# Mutating a minibinder against an Asgard TIGR04076 family protein

The target is a TIGR04076 family protein from the Asgard group, possibly a single domain of it.

Target sequence: MFEAWKVRVTVIKIFSPEDVFGHELHLPSGQKISKCSLFNEGDEFIIDSVMQQPEGFCGWAWRDLYKDIAVLFFGGNFAMGPGIQYTSCTDGKKPVCFKLERLEERATSGY

Starting minibinder, 74 residues: GKIMTKEQLIPLMMSLAAFYEKELKEKGLSYTKPTDEEIEDEAQKIIDLFKDDDDAGDQLKAVEARFNKFYYGQ

A model of the two together, with the target as the first chain:
Amino acid sequence: MFEAWKVRVTVIKIFSPEDVFGHELHLPSGQKISKCSLFNEGDEFIIDSVMQQPEGFCGWAWRDLYKDIAVLFFGGNFAMGPGIQYTSCTDGKKPVCFKLERLEERATSGY
Amino acid sequence: GKIMTKEQLIPLMMSLAAFYEKELKEKGLSYTKPTDEEIEDEAQKIIDLFKDDDDAGDQLKAVEARFNKFYYGQ
């Protein structure tokens, strides 16, 4: 019934606290805070349903990205142009940056 | 850019509503579910507000703001 298209999510950059602050951050316990270990730069995920978090995807990042993915999935376009959006997870100490691309391939699952 | 048509906006709003409802149910919180007619009404208002816009991100922000009254008492 509704028109929908697959969306590709690409991990384009992973920042450490050193990248963000210019120095190490430590928890009050003294433990050093490291960059995100759930993703690797260049990881790709194909979204065929906006109601299902992909296997291997960080749940926090999924909540951060879901709405932008859904806009693209249903044919909307952001200011960057047709079928493209850039965004990040909300972990300000070690952010992960993503590229979102609507593919020409139609979604085969429901939303 | 290209803003969403009403036919695109309605399924977006339905998917976001499902997402909110799942989270609220998991937390044991109550909410006021919008009817299909209310979703269409809100979609039309968003279309009218952004008819000269070229960024669907502005439409998304408006959806979120309008859904607050149903799901978060705002």

The target's site centers on a helical stretch with hydrophobic Y66, A70, V71 and F74 beside positively charged R63 and K67. Loops contribute F2, M51, G75 through A79, and Y111. The binder meets this surface with helices 1 and 3 and nearby loops.

All structures and binding effects described here come from computation, not experiment. Each candidate is built on and compared with the baseline, the best design so far. Mutated positions always belong to the binder.

## S15A and K22Q

In helix 1, S15 hydrogen-bonds through backbone to the target's Y66, while K22 has no steady contact. The pair of mutations is computed to be favorable and becomes the baseline. A15 packs against the target's F74 and Y111, and Q22 remains free. A methyl group plausibly suits these aromatic neighbors, though neither mutation is tested alone.

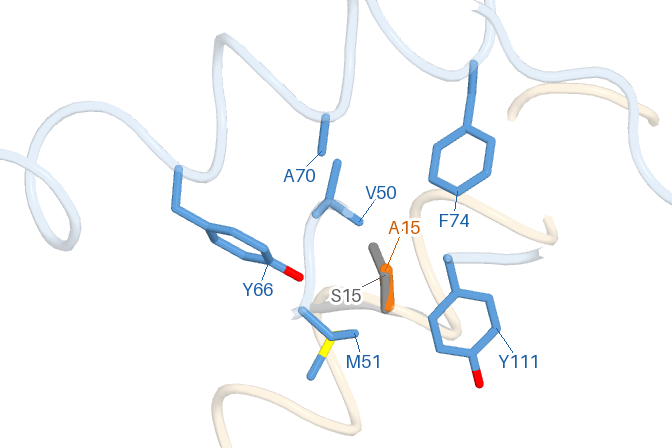
S15A with the old side chain in gray, the new in orange, and target residues including Y66, F74 and Y111 in blue. Dashes in these pictures mark polar contacts in a single prediction; the text counts only contacts that most of the models share.

## M14K and L60I

M14 rests on the target's F2, and L60, in helix 3, on K67 and V71. This candidate underperforms badly in silico. K14 only grazes Y111. I60 keeps its partners, but the target's K67 loses its packing with binder L16 and its salt bridge with binder E64. Either the added charge or the branched isoleucine could be responsible.

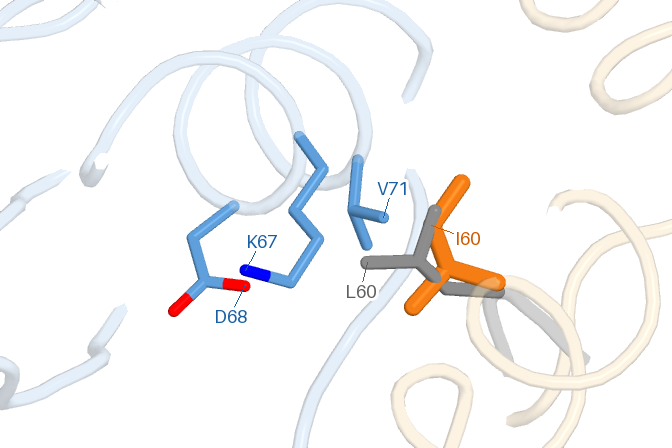
L60I beside the target's K67, D68 and V71.

## L16V

L16, in helix 1, lies against the target's Y66 and K67. Valine here is computed to be unfavorable. It hardly touches either residue, probably because it is too short, although binder K2 regains a backbone hydrogen bond to N77.

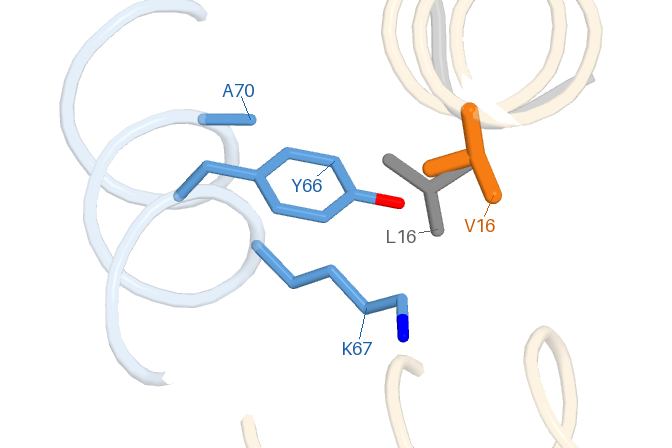
L16V with target residues Y66, K67 and A70.

## Y20R

Y20, a turn further along, now only brushes the target's K67. Arginine underperforms by a wide margin in silico. It finds no steady partner, and binder L16 loses its packing on K67. Repulsion from the target's R63 and K67 is a likely cause.

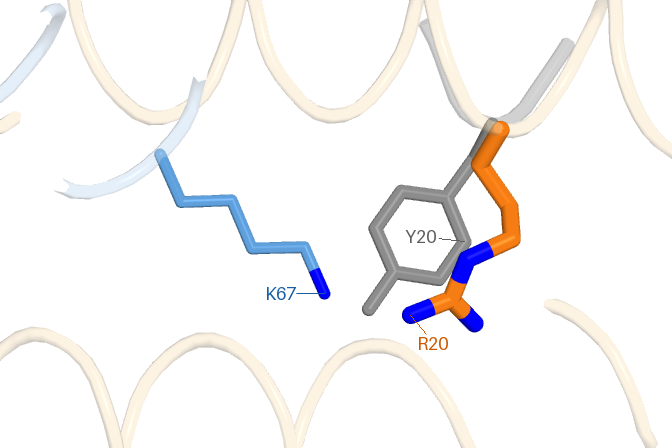
Y20R near the target's K67.

## K2N and P11K

K2, in the opening loop, lightly touches the target's N77, and P11, in helix 1, packs on F2 and F74. Together the mutations are computed to be unfavorable. N2 makes a backbone hydrogen bond with N77, but K11 retains only F74, and binder M4 and M14 lose aromatic partners. Lysine may be a poor cover for this hydrophobic patch.

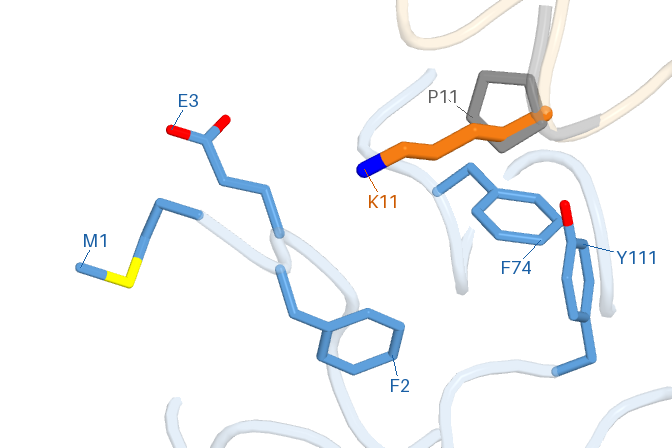
P11K with target residues including F2 and F74.

## A15L, L16Y and A18L

Along helix 1, A15 contacts the target's F74 and Y111, L16 contacts Y66 and K67, and A18 contacts M51. The computed effect is strongly unfavorable. L15 trades F74 for V50 and M51, while Y16 and L18 keep their positions' partners. The contacts do not explain so large a loss, though the combined bulk may crowd the helix.

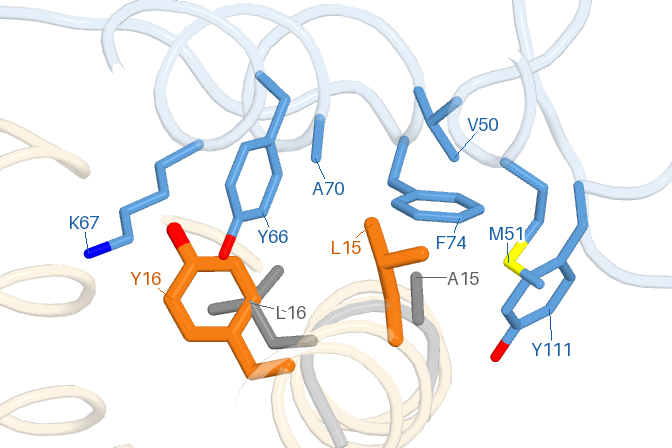
A15L and L16Y among target residues including V50, M51, Y66, K67 and Y111.

## A56H

A56, in helix 3, sits against the target's G76 and N77, with a backbone-to-backbone hydrogen bond to N77. In silico, histidine underperforms severely. It still bonds to the N77 backbone, but the original backbone pairing disappears, as do binder D55's contacts with F78 and A79. The ring probably disturbs a close fit against this loop.

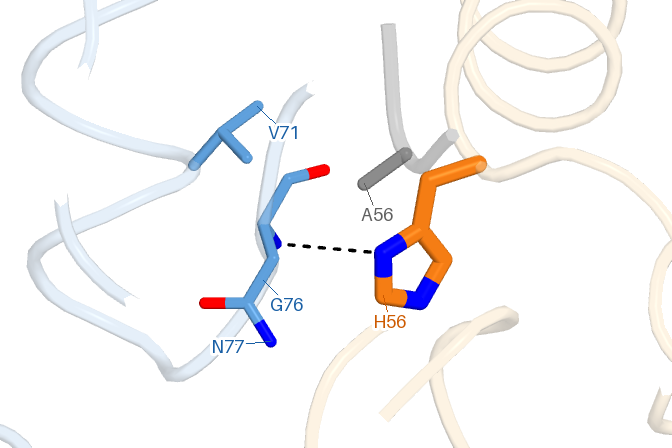
A56H beside the target's V71, G76 and N77.

## P11A, L16I and E23Y

P11 covers the target's F2 and F74, L16 meets Y66 and K67, and E23, also in helix 1, forms a salt bridge with R63. The candidate underperforms in silico. A11 keeps both partners, but I16 loses Y66, Y23 merely packs on R63, and binder M4 and L12 leave F74. Both the thinner packing and the lost charge pair may contribute.

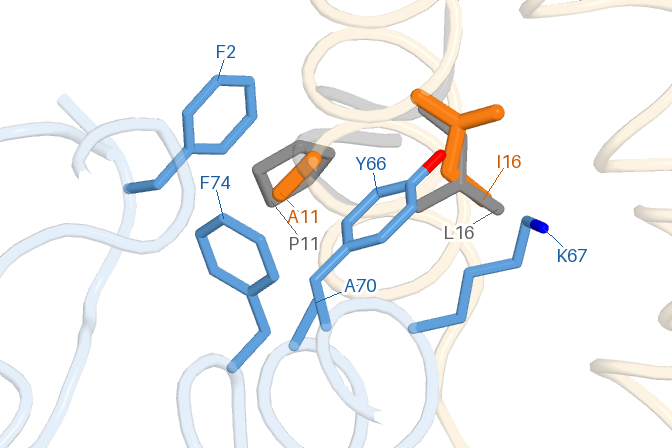
P11A and L16I with target residues including F2, Y66, K67 and F74.

## L12M

L12, in helix 1, packs on the target's A70, V71 and F74. Methionine outperforms it in silico and is carried forward. M12 has the same partners. Binder K2 regains its backbone bond to N77, while M4 loses V71 and M14 loses F2. These shifts offer no clear explanation, but a flexible, unbranched side chain may fit the patch better.

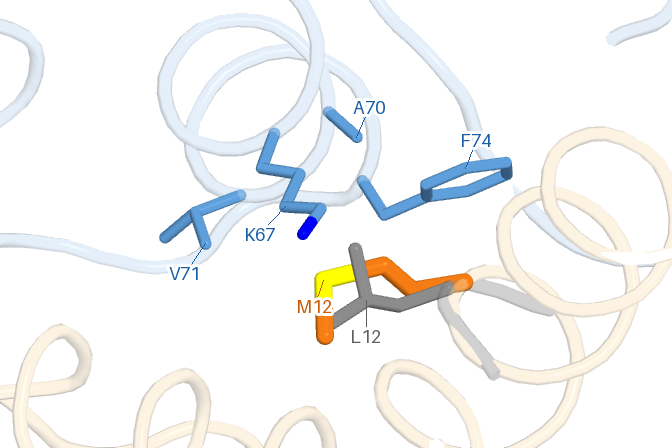
L12M against the target's K67, A70, V71 and F74.

## A18D and L60N

A18 touches the target's M51, and L60 touches K67 and V71. This combination is computed to be highly unfavorable. D18 adds a hydrogen bond to Y111 and N60 adds one to the K67 backbone, but binder K2, Q8 and L16 all lose contacts. A polar amide may be costly where leucine covered V71, although the mutations are not separated here.

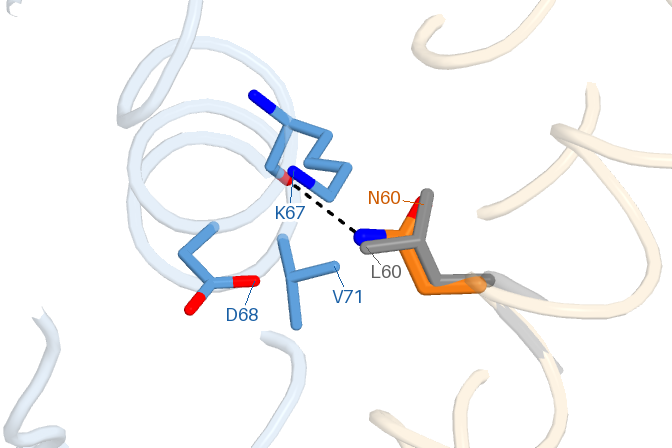
L60N with target residues K67, D68 and V71.

## E7R, A15S and Y20F

E7, in helix 1, has no steady partner, A15 packs on the target's F74 and Y111, and Y20 grazes K67. The result is computed to be unfavorable. R7 brushes F2, S15 keeps both aromatic contacts, and F20 has no steady contact. The decline fits a preference for alanine at 15 without establishing it.

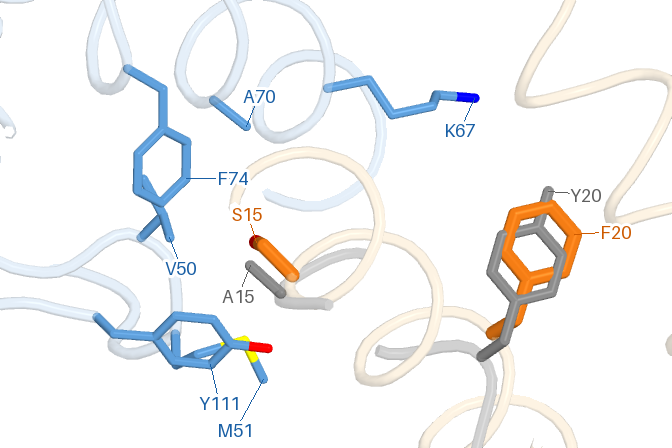
A15S and Y20F with target residues including K67, F74 and Y111.

## P11W, A18D and Y20E

P11 lies on the target's F2 and F74, A18 on M51, and Y20 just reaches K67. The candidate outperforms the baseline in silico and replaces it. W11 spans M1, F2, F74 and Y111, D18 packs on and hydrogen-bonds to Y111, and E20 forms a salt bridge with R63. Binder Q8 and Q22 also gain hydrogen bonds to the backbones of F74 and M51, respectively.

Broader aromatic coverage and complementary charge may both help, but no single mutation can take the credit. Since D18 is tolerated here, L60N becomes the likelier cause of the loss with A18D and L60N.

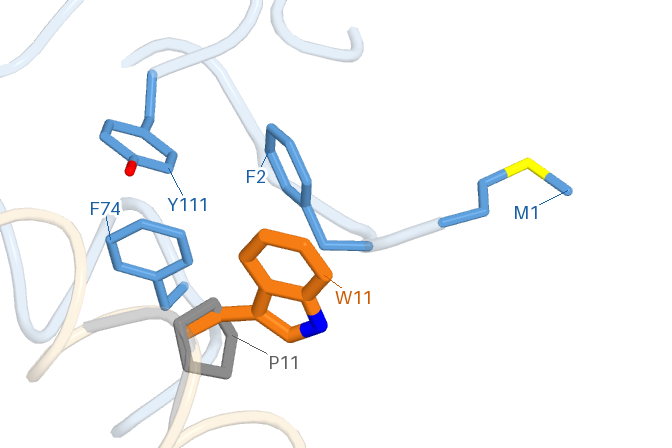
P11W among the target's M1, F2, F74 and Y111.

## K2R, W11R and E64M

K2 bonds to the target's N77 backbone, W11 covers M1, F2, F74 and Y111, and E64, in helix 3, forms a salt bridge with K67. In silico, the candidate underperforms markedly. R2 and M64 retain only packing, and R11 loses M1 and Y111. As with lysine, a positive charge at 11 may suit the aromatic patch poorly.

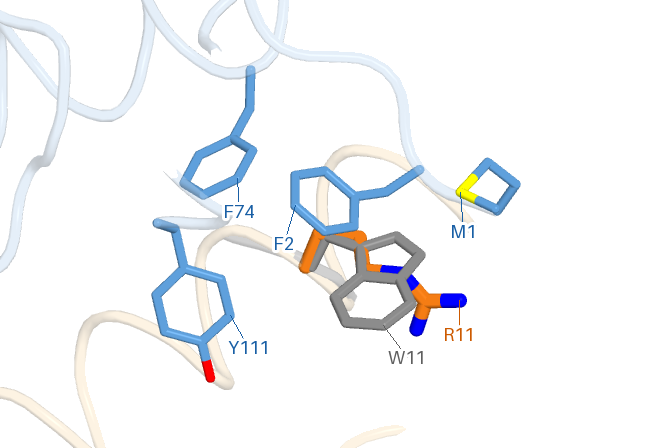
W11R with target residues M1, F2, F74 and Y111.

## G1L, E7N and A56H

G1, at the binder's tip, grazes the target's N77 and F78, E7 grazes M1, and A56 fits against G76 and N77. The set is computed to be very unfavorable. L1 packs on N77 and G81, and N7 still barely reaches M1. H56 nearly loses contact with the loop, and binder K2 loses its backbone bond, despite new interactions from G57 and K61. Given its effect alone, A56H is the leading suspect.

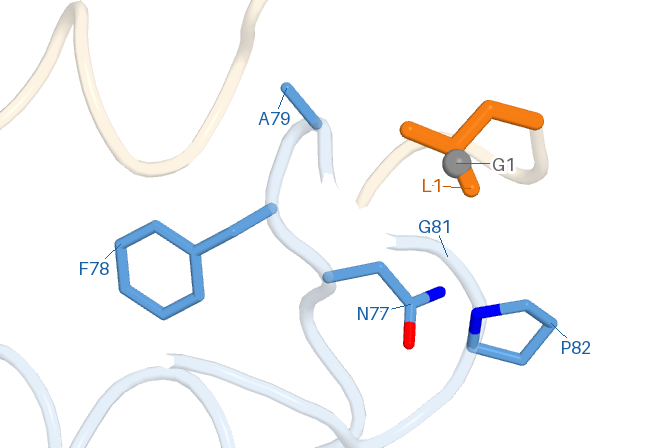
G1L near target residues including N77, F78 and G81.

## D18V, E20Q and A56V

D18 contacts the target's M51 and Y111, E20 pairs with R63, and A56 meets G76 and N77. This candidate underperforms heavily in silico. Its placement on the target is too uncertain to assign contacts. Removing the acidic groups and enlarging position 56 are both plausible causes.

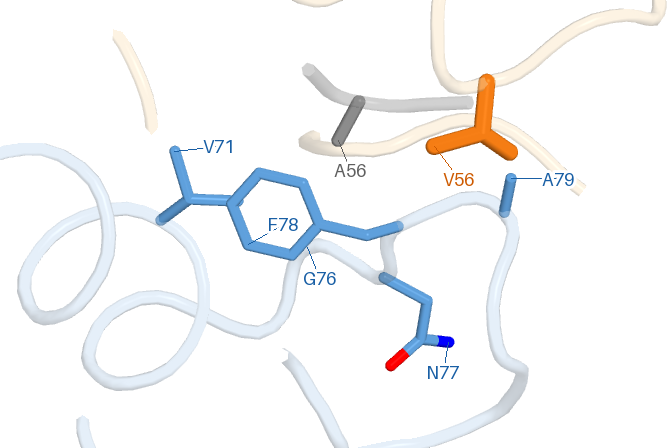
A56V laid onto the baseline's pose, with target residues including G76 and N77.

## M14Y and E64Q

M14 now barely reaches the target's Y111, while E64 packs on K67 and forms a salt bridge with it. The mutations are computed to be roughly neutral, and the baseline stays. Y14 remains peripheral, and Q64 keeps the packing without the salt bridge, suggesting that this charge pair is dispensable.

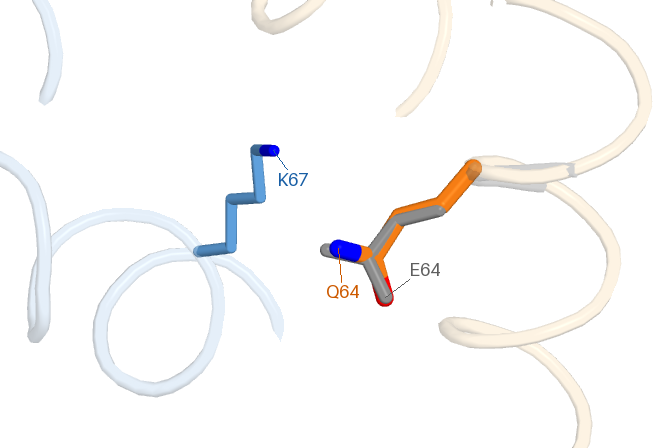
E64Q beside the target's K67.

## The final design

The best design carries P11W, L12M, S15A, A18D, Y20E and K22Q. It far outperforms the starting minibinder in silico, and its interface is predicted with confidence.

Final sequence: GKIMTKEQLIWMMMALADFEEQELKEKGLSYTKPTDEEIEDEAQKIIDLFKDDDDAGDQLKAVEARFNKFYYGQ

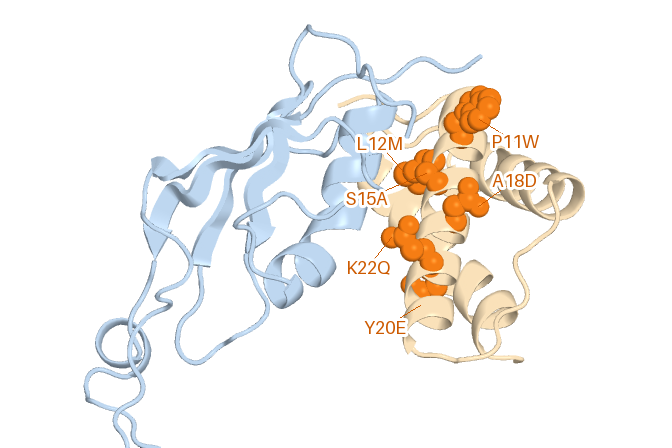
The final complex, with the target in pale blue, the binder in pale orange, and side chains that differ from the start as orange spheres.

## What the target wants from a binder

The predictions favor a hydrophobic face on helix 1: tryptophan at 11 over the target's F2, F74 and Y111, methionine at 12 on A70, V71 and F74, a small alanine at 15, and L16 and F19 against Y66. Polar residues border this face, with D18 bonding to Y111, Q22 to the M51 backbone, and E20 and E23 pairing with R63. Further along the binder, they favor leucine at 60 over V71 and alanine at 56, which lets K2, D55 and A56 bond to the backbone of the target's N77 and A79.

The clearest changes to avoid, each tested alone, are arginine at 20, the shorter valine at 16 and bulky histidine at 56. Combined mutations also argue, less firmly, against positive charge at 11, added bulk across 15, 16 and 18, and replacing leucine at 60.